# Editing a nanobody against a molybdopterin synthase sulfur carrier

We started from a 117-residue nanobody modelled against the molybdopterin synthase sulfur carrier subunit of an Actinomycetes bacterium. Every structure and outcome here came from computation, and none from an experiment.

The target sequence: MQQVQVHLFAGARATSSDVIEVSPGTLTSVLEQCIAKYPSLSQAIPQCAYLVNGLTCGDMEQEISAGSRVDVLPRFAGGA

The starting nanobody: QVQLQESGGGLVQPGGSLRLSCAASGSTSSRYIMGWYRQAPGKQREPVAISFPSGGEYYAEPVKGRFTISRDNAQNKVYLQMNSLKPEDTAVYYCWLLNLRGRVFSWGQGTQVTVSS

Here is the predicted structure of the unmutated complex.
Amino acid sequence: MQQVQVHLFAGARATSSDVIEVSPGTLTSVLEQCIAKYPSLSQAIPQCAYLVNGLTCGDMEQEISAGSRVDVLPRFAGGA
Amino acid sequence: QVQLQESGGGLVQPGGSLRLSCAASGSTSSRYIMGWYRQAPGKQREPVAISFPSGGEYYAEPVKGRFTISRDNAQNKVYLQMNSLKPEDTAVYYCWLLNLRGRVFSWGQGTQVTVSS
Repeated sequence: MQQVQVHLFAGARATSSDVIEVSPGTLTSVLEQCIAKYPSLSQAIPQCAYLVNGLTCGDMEQEISAGSRVDVLPRFAGGA
Repeated sequence: QVQLQESGGGLVQPGGSLRLSCAASGSTSSRYIMGWYRQAPGKQREPVAISFPSGGEYYAEPVKGRFTISRDNAQNKVYLQMNSLKPEDTAVYYCWLLNLRGRVFSWGQGTQVTVSS
């Protein structure tokens, strides 16, 4: 039960759960696991911002602990 | 900036085989996620296969067991072996590359695959 919950918002996937559970690891590893589950994310992910436990994370090497929440958000939703 | 060059498309009979190749050039020394999408006439572009740097692979359900993705990390190339081709596989096939650390997604120009008798 020691997973990372990844919450996908607007523009990610309309036809599946907006929450993906993946194994802990670097932010890179977390995102790769998301792409493995939902391959269409490969195009969207570079355009997104990431929050780790509510804080902006730009470090792709940051370790994401079990039980963490990652939010994947449109980077420029309002200013597109 | 990474540039992608596809080759290997063409016209083939049902049941035939083709091997698509894609070479990445430019700033290419990193471990990339590489894969293939396709777009059939009148349809949205859809994922076909993905090769992850960790060695994991993804295949779309319609191609499982028939298509095999492989990569040459030394040359930053990715291949798609397509066996037992069906008319439904007719599409433009696009190579793509994702550098998560650099936040760069790149497409190739596409190569046409036509499966028709």

Numbering runs sequentially along each chain, without an antibody scheme.

The nanobody sat across a largely helical face of the target. Its CDR1 and CDR2 loops met the target's Glu32, Ile35, Ala36 and Pro39. CDR3 lay over Ser42, Gln43 and Pro46 and reached out to Cys48 and Glu61, while framework side chains added contacts with Pro39, Ser42 and Gln43. Each trial edited the best design so far, the incumbent, and was compared with it.

## 1. F105Y

We began in CDR3, adding a hydroxyl to Phe105, which rested against the target's Ser42 and Gln43. The predicted effect was negative. The variant could not be placed with confidence, so its contacts were unknown, but the site may have had little tolerance for a polar tip on the ring.

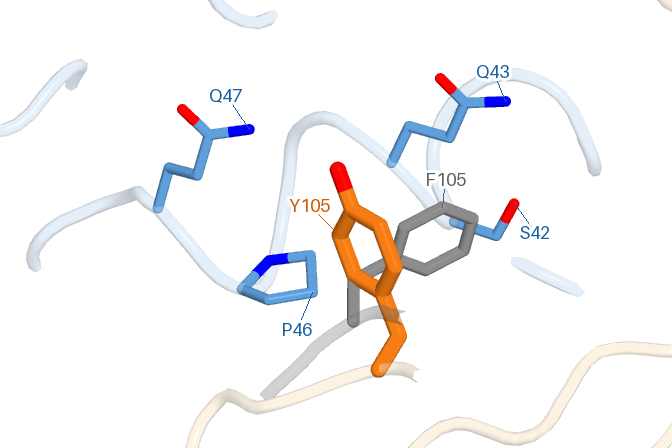
F105Y beside target Ser42, Gln43, Pro46 and Gln47, with the old side chain gray, the new one orange and target residues blue. These views use one predicted model apiece and draw its polar contacts as dashes; the text follows the consensus of the predictions, so the two can differ.

## 2. L100E

Leu100, also in CDR3, touched the target's Leu31. With glutamate in its place, predicted affinity decreased, and no reliable binding mode emerged. A charge probably suited this hydrophobic contact poorly, especially with the target's acidic Glu32 nearby.

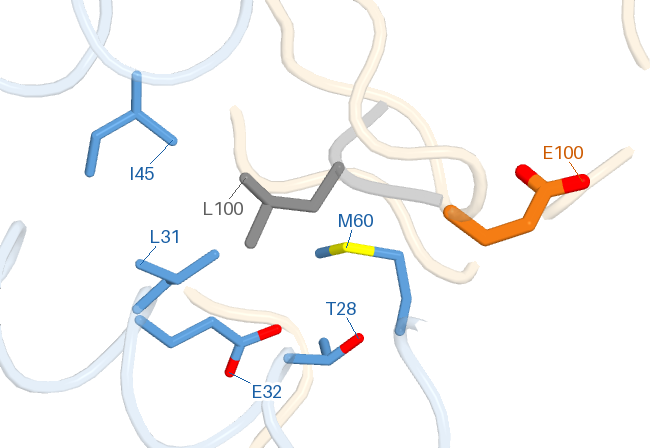
L100E laid onto the earlier design's pose, near target Thr28, Leu31, Glu32, Ile45 and Met60.

## 3. I33F

In CDR1, Ile33 leaned on the target's Glu32, and this edit exchanged it for phenylalanine. The modelled interaction got weaker. The pose became uncertain, perhaps because a rigid ring needed more room than the compact isoleucine.

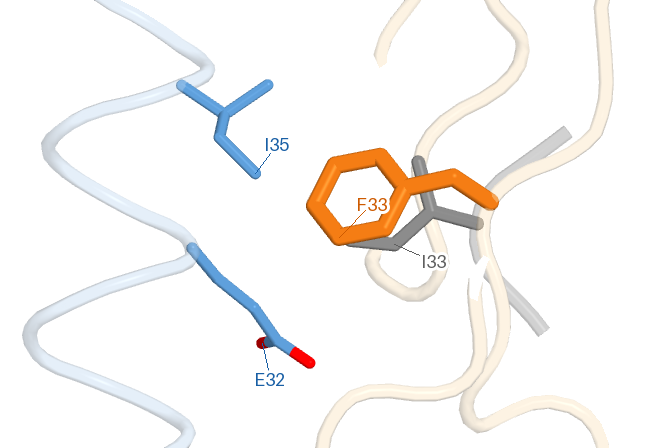
I33F next to target Glu32 and Ile35.

## 4. F52Y

Phe52 in CDR2 covered the target's helical residues Glu32, Ile35 and Ala36. Turning it into tyrosine was predicted to be harmful. There was no dependable pose to inspect, though a hydroxyl pressed against a mostly nonpolar patch could have shed water without finding a partner.

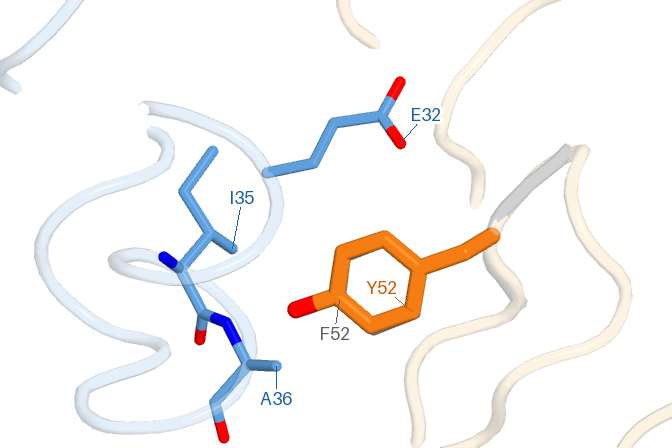
F52Y laid onto the earlier design's pose, with target Glu32, Ile35 and Ala36.

## 5. L98F

Back in CDR3, phenylalanine replaced Leu98, which nestled against the target's Ser42 and Pro46. Predicted affinity was lower, and the complex was no longer modelled convincingly. Both side chains are hydrophobic, so shape was the likelier problem.

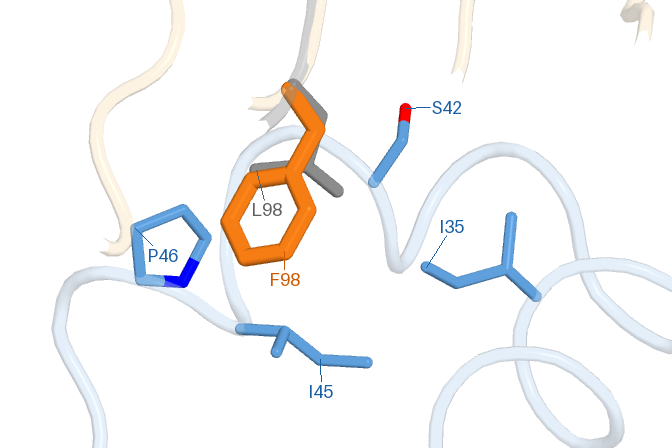
L98F laid onto the earlier design's pose, among target Ile35, Ser42, Ile45 and Pro46.

## 6. P53V

Pro53 in CDR2 only grazed the target's Glu32. When it became valine, the modelled interaction got stronger, and P53V entered the incumbent.

The backbones of both Val53 and its neighbor Ser54 now hydrogen-bonded to Glu32. Proline lacks the backbone NH that other residues can donate, so the gain plausibly came from supplying that donor and letting the loop settle around the carboxylate. Two contacts with the target's Pro39 were lost along the way: a hydrogen bond from the binder's Tyr37 to its backbone, and packing by the binder's Ile50.

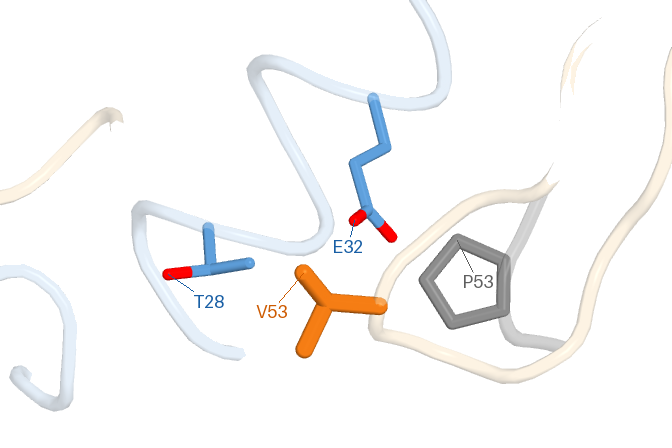
P53V near target Thr28 and Glu32.

## 7. Y58E

Further along CDR2, Tyr58 lay against the target's Pro39, and we tried glutamate there. Predicted affinity decreased sharply, and the variant had no trustworthy pose. A carboxylate may have been costly beside the target's nonpolar Ala36 and Pro39.

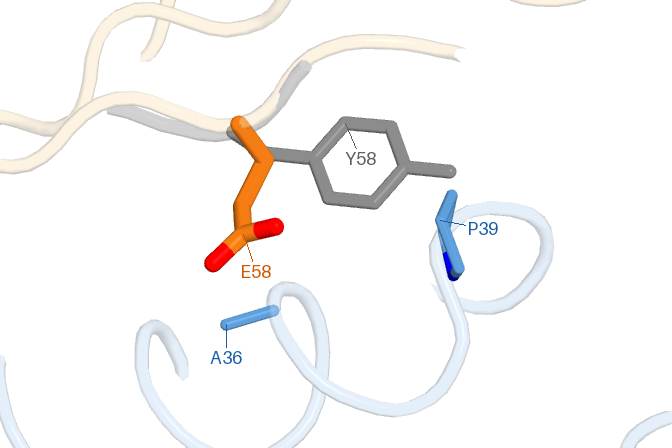
Y58E beside target Ala36 and Pro39.

## 8. S54H

The binder's Ser54 hydrogen-bonded to the target's Glu32 through both backbone and side chain. Histidine at this position had a negative predicted effect. With the placement in doubt, we could only infer that the larger ring failed to reproduce the short reach of serine's hydroxyl.

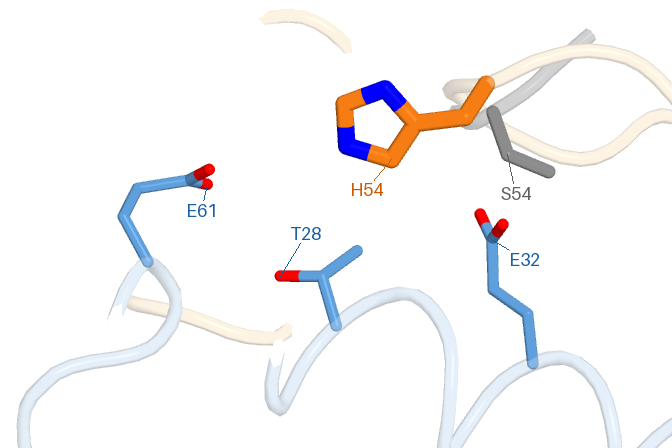
S54H with target Thr28, Glu32 and Glu61.

## 9. R103V

Arg103 in CDR3 packed against the target's Pro46 and Arg75 and hydrogen-bonded to the backbone of Cys48, although this brought two positive charges close together. Shortening it to valine made the modelled interaction weaker and left the pose unresolved. Valine cannot offer that side-chain hydrogen bond or the same reach, which seemingly mattered more than relieving any repulsion.

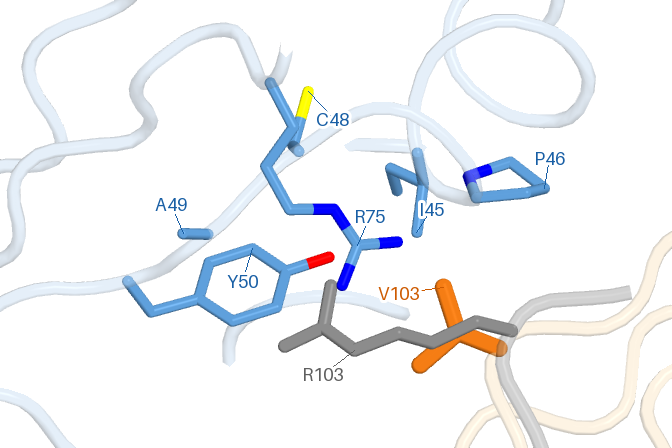
R103V near target Ile45, Pro46, Cys48, Ala49, Tyr50 and Arg75.

## 10. F52I

Here isoleucine replaced the binder's Phe52, the ring over the target's Glu32, Ile35 and Ala36. The predicted effect was strongly negative, and no convincing complex was found. Hydrophobicity alone appeared insufficient: a short, branched side chain probably could not cover the helix as a flat ring did.

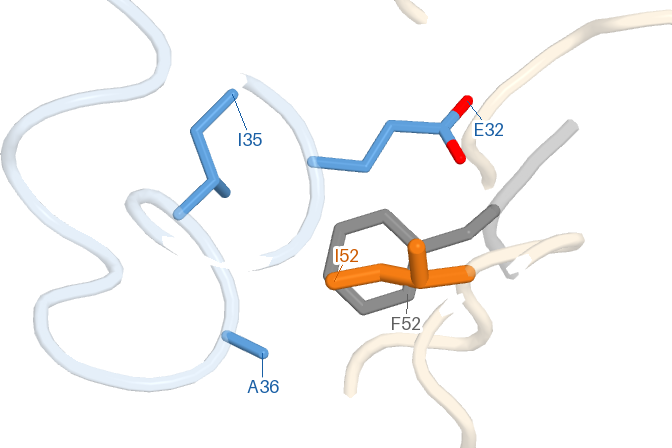
F52I against target Glu32, Ile35 and Ala36.

## 11. L98M

This edit put a flexible methionine at the binder's Leu98, against the target's Ser42 and Pro46. Predicted affinity was lower, with no settled pose. Since neither a ring nor an unbranched chain had matched leucine, its compact, forked shape seemed to matter.

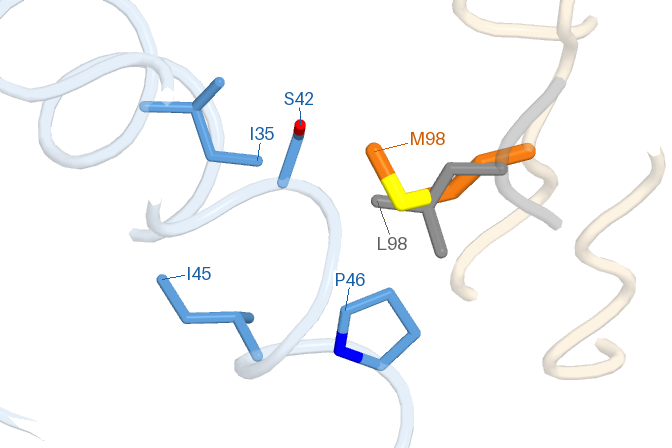
L98M among target Ile35, Ser42, Ile45 and Pro46.

## 12. Y58S

The binder's Tyr58, still resting on the target's Pro39, was cut back to serine. Predicted affinity increased, and Y58S joined P53V in the incumbent.

Ser58 touched the target's Ala36 instead, and over in CDR3, Leu98 gained contact with the target's Ile45. A small, neutral residue may have let the nanobody seat itself more closely. This also suggested that glutamate had suffered from its own charge or length, since the ring was dispensable.

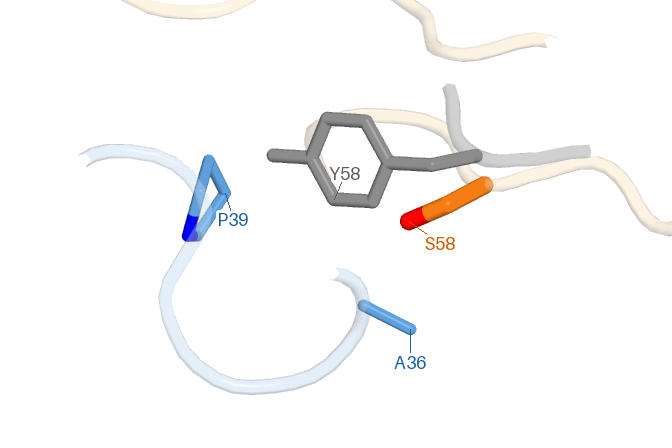
Y58S beside target Ala36 and Pro39.

## 13. F105K

Lysine took the place of the binder's Phe105, which lay on the target's Ser42 and Gln43. The modelled interaction got much weaker, and the nanobody could not be positioned reliably. Losing the ring and adding a charge probably compounded the polarity problem suggested by tyrosine.

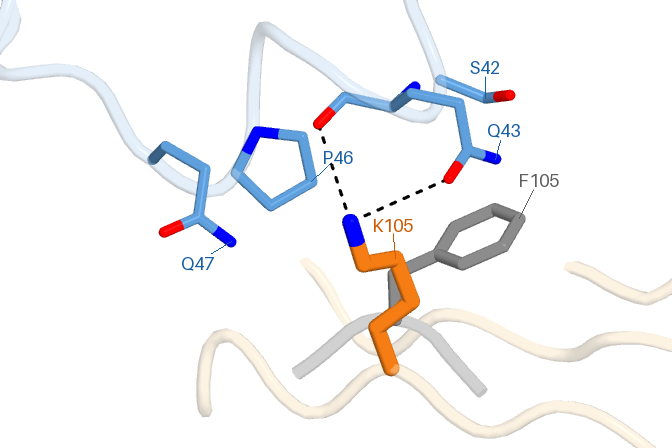
F105K with target Ser42, Gln43, Pro46 and Gln47.

## 14. S58T

Threonine added a methyl group to the binder's Ser58, which touched the target's Ala36. The edit was predicted to be harmful, so serine stayed. Thr58 still touched Ala36, and the contacts did not explain the difference.

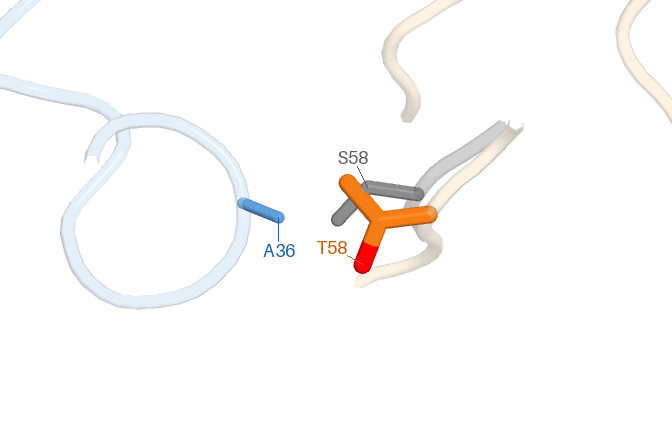
S58T next to target Ala36.

## 15. V104E

Val104 in CDR3 just brushed the target's Pro46. With glutamate there, predicted affinity was higher, and V104E was carried forward alongside P53V and Y58S.

Glu104 made the same marginal contact, and nothing new appeared at the interface to account for the gain. A charged residue may simply have suited this peripheral position better.

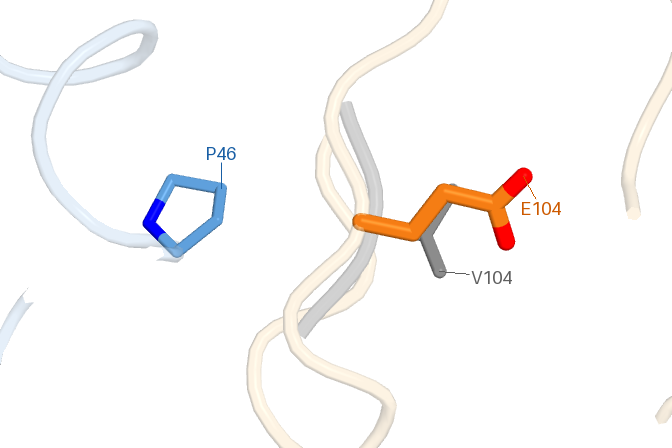
V104E near target Pro46.

## 16. S29G

Ser29 in CDR1, which had no consistent contact with the target, became glycine. The edit was predicted to be harmless but brought no clear gain, so the incumbent stood. Gly29 also stayed off the target. The salt bridge from the binder's Arg101 to the target's Glu61 disappeared, with no evident predicted cost.

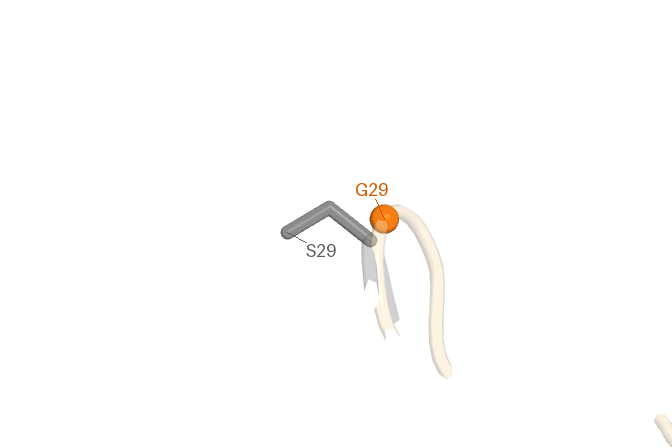
S29G, with no target residue close enough to be drawn.

## 17. F52N

Asparagine was substituted for the binder's Phe52, where it met the target's Glu32, Ile35 and Ala36. Predicted affinity was far lower, and no credible pose remained. A small polar amide presumably covered this patch poorly. Of the replacements here, tyrosine, which kept the ring, had been the least damaging.

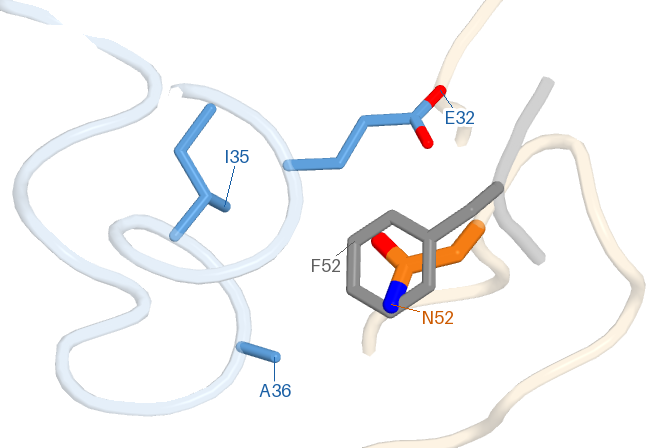
F52N against target Glu32, Ile35 and Ala36.

## The resulting design

The best design overall carried P53V+Y58S+V104E. Its predicted affinity was much higher than that of the start, although the modelled interface was only moderately confident.

Its sequence: QVQLQESGGGLVQPGGSLRLSCAASGSTSSRYIMGWYRQAPGKQREPVAISFVSGGESYAEPVKGRFTISRDNAQNKVYLQMNSLKPEDTAVYYCWLLNLRGREFSWGQGTQVTVSS

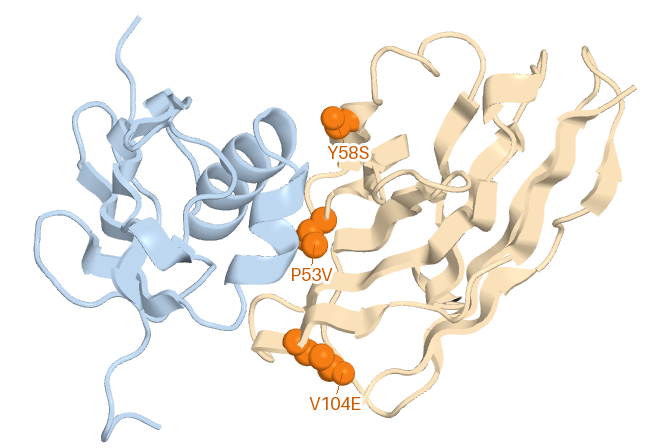
The final complex, with the target pale blue, the binder pale orange and the side chains that differ from the start as orange spheres.

## What this target wants from a binder

Around the target's Glu32, the predictions favored hydrogen-bond donors: the backbones of the binder's Val53 and Ser54, plus the serine hydroxyl. They also favored Phe52 across the target's Glu32, Ile35 and Ala36, a compact Ile33 alongside, and a small, neutral Ser58 against Ala36.

In CDR3, they favored Leu98 on the target's Ser42, Ile45 and Pro46, and Phe105 on Ser42 and Gln43. Hydrophobic Leu100 ended up against the target's Thr28 and Met60, and the long Arg103 reached the backbone of Cys48 despite the nearby Arg75. The binder's Pro47, Ile50, Trp96, Arg101 and Trp107 also contacted the target in the final model, but were never varied.

The predictions argued against proline at binder position 53, larger side chains at 33, 54 and 58, and even conservative swaps at 52, 98 and 105. Added charge was disfavored at the packing positions 58, 100 and 105, and was favored only at the edge of the interface, as Glu104.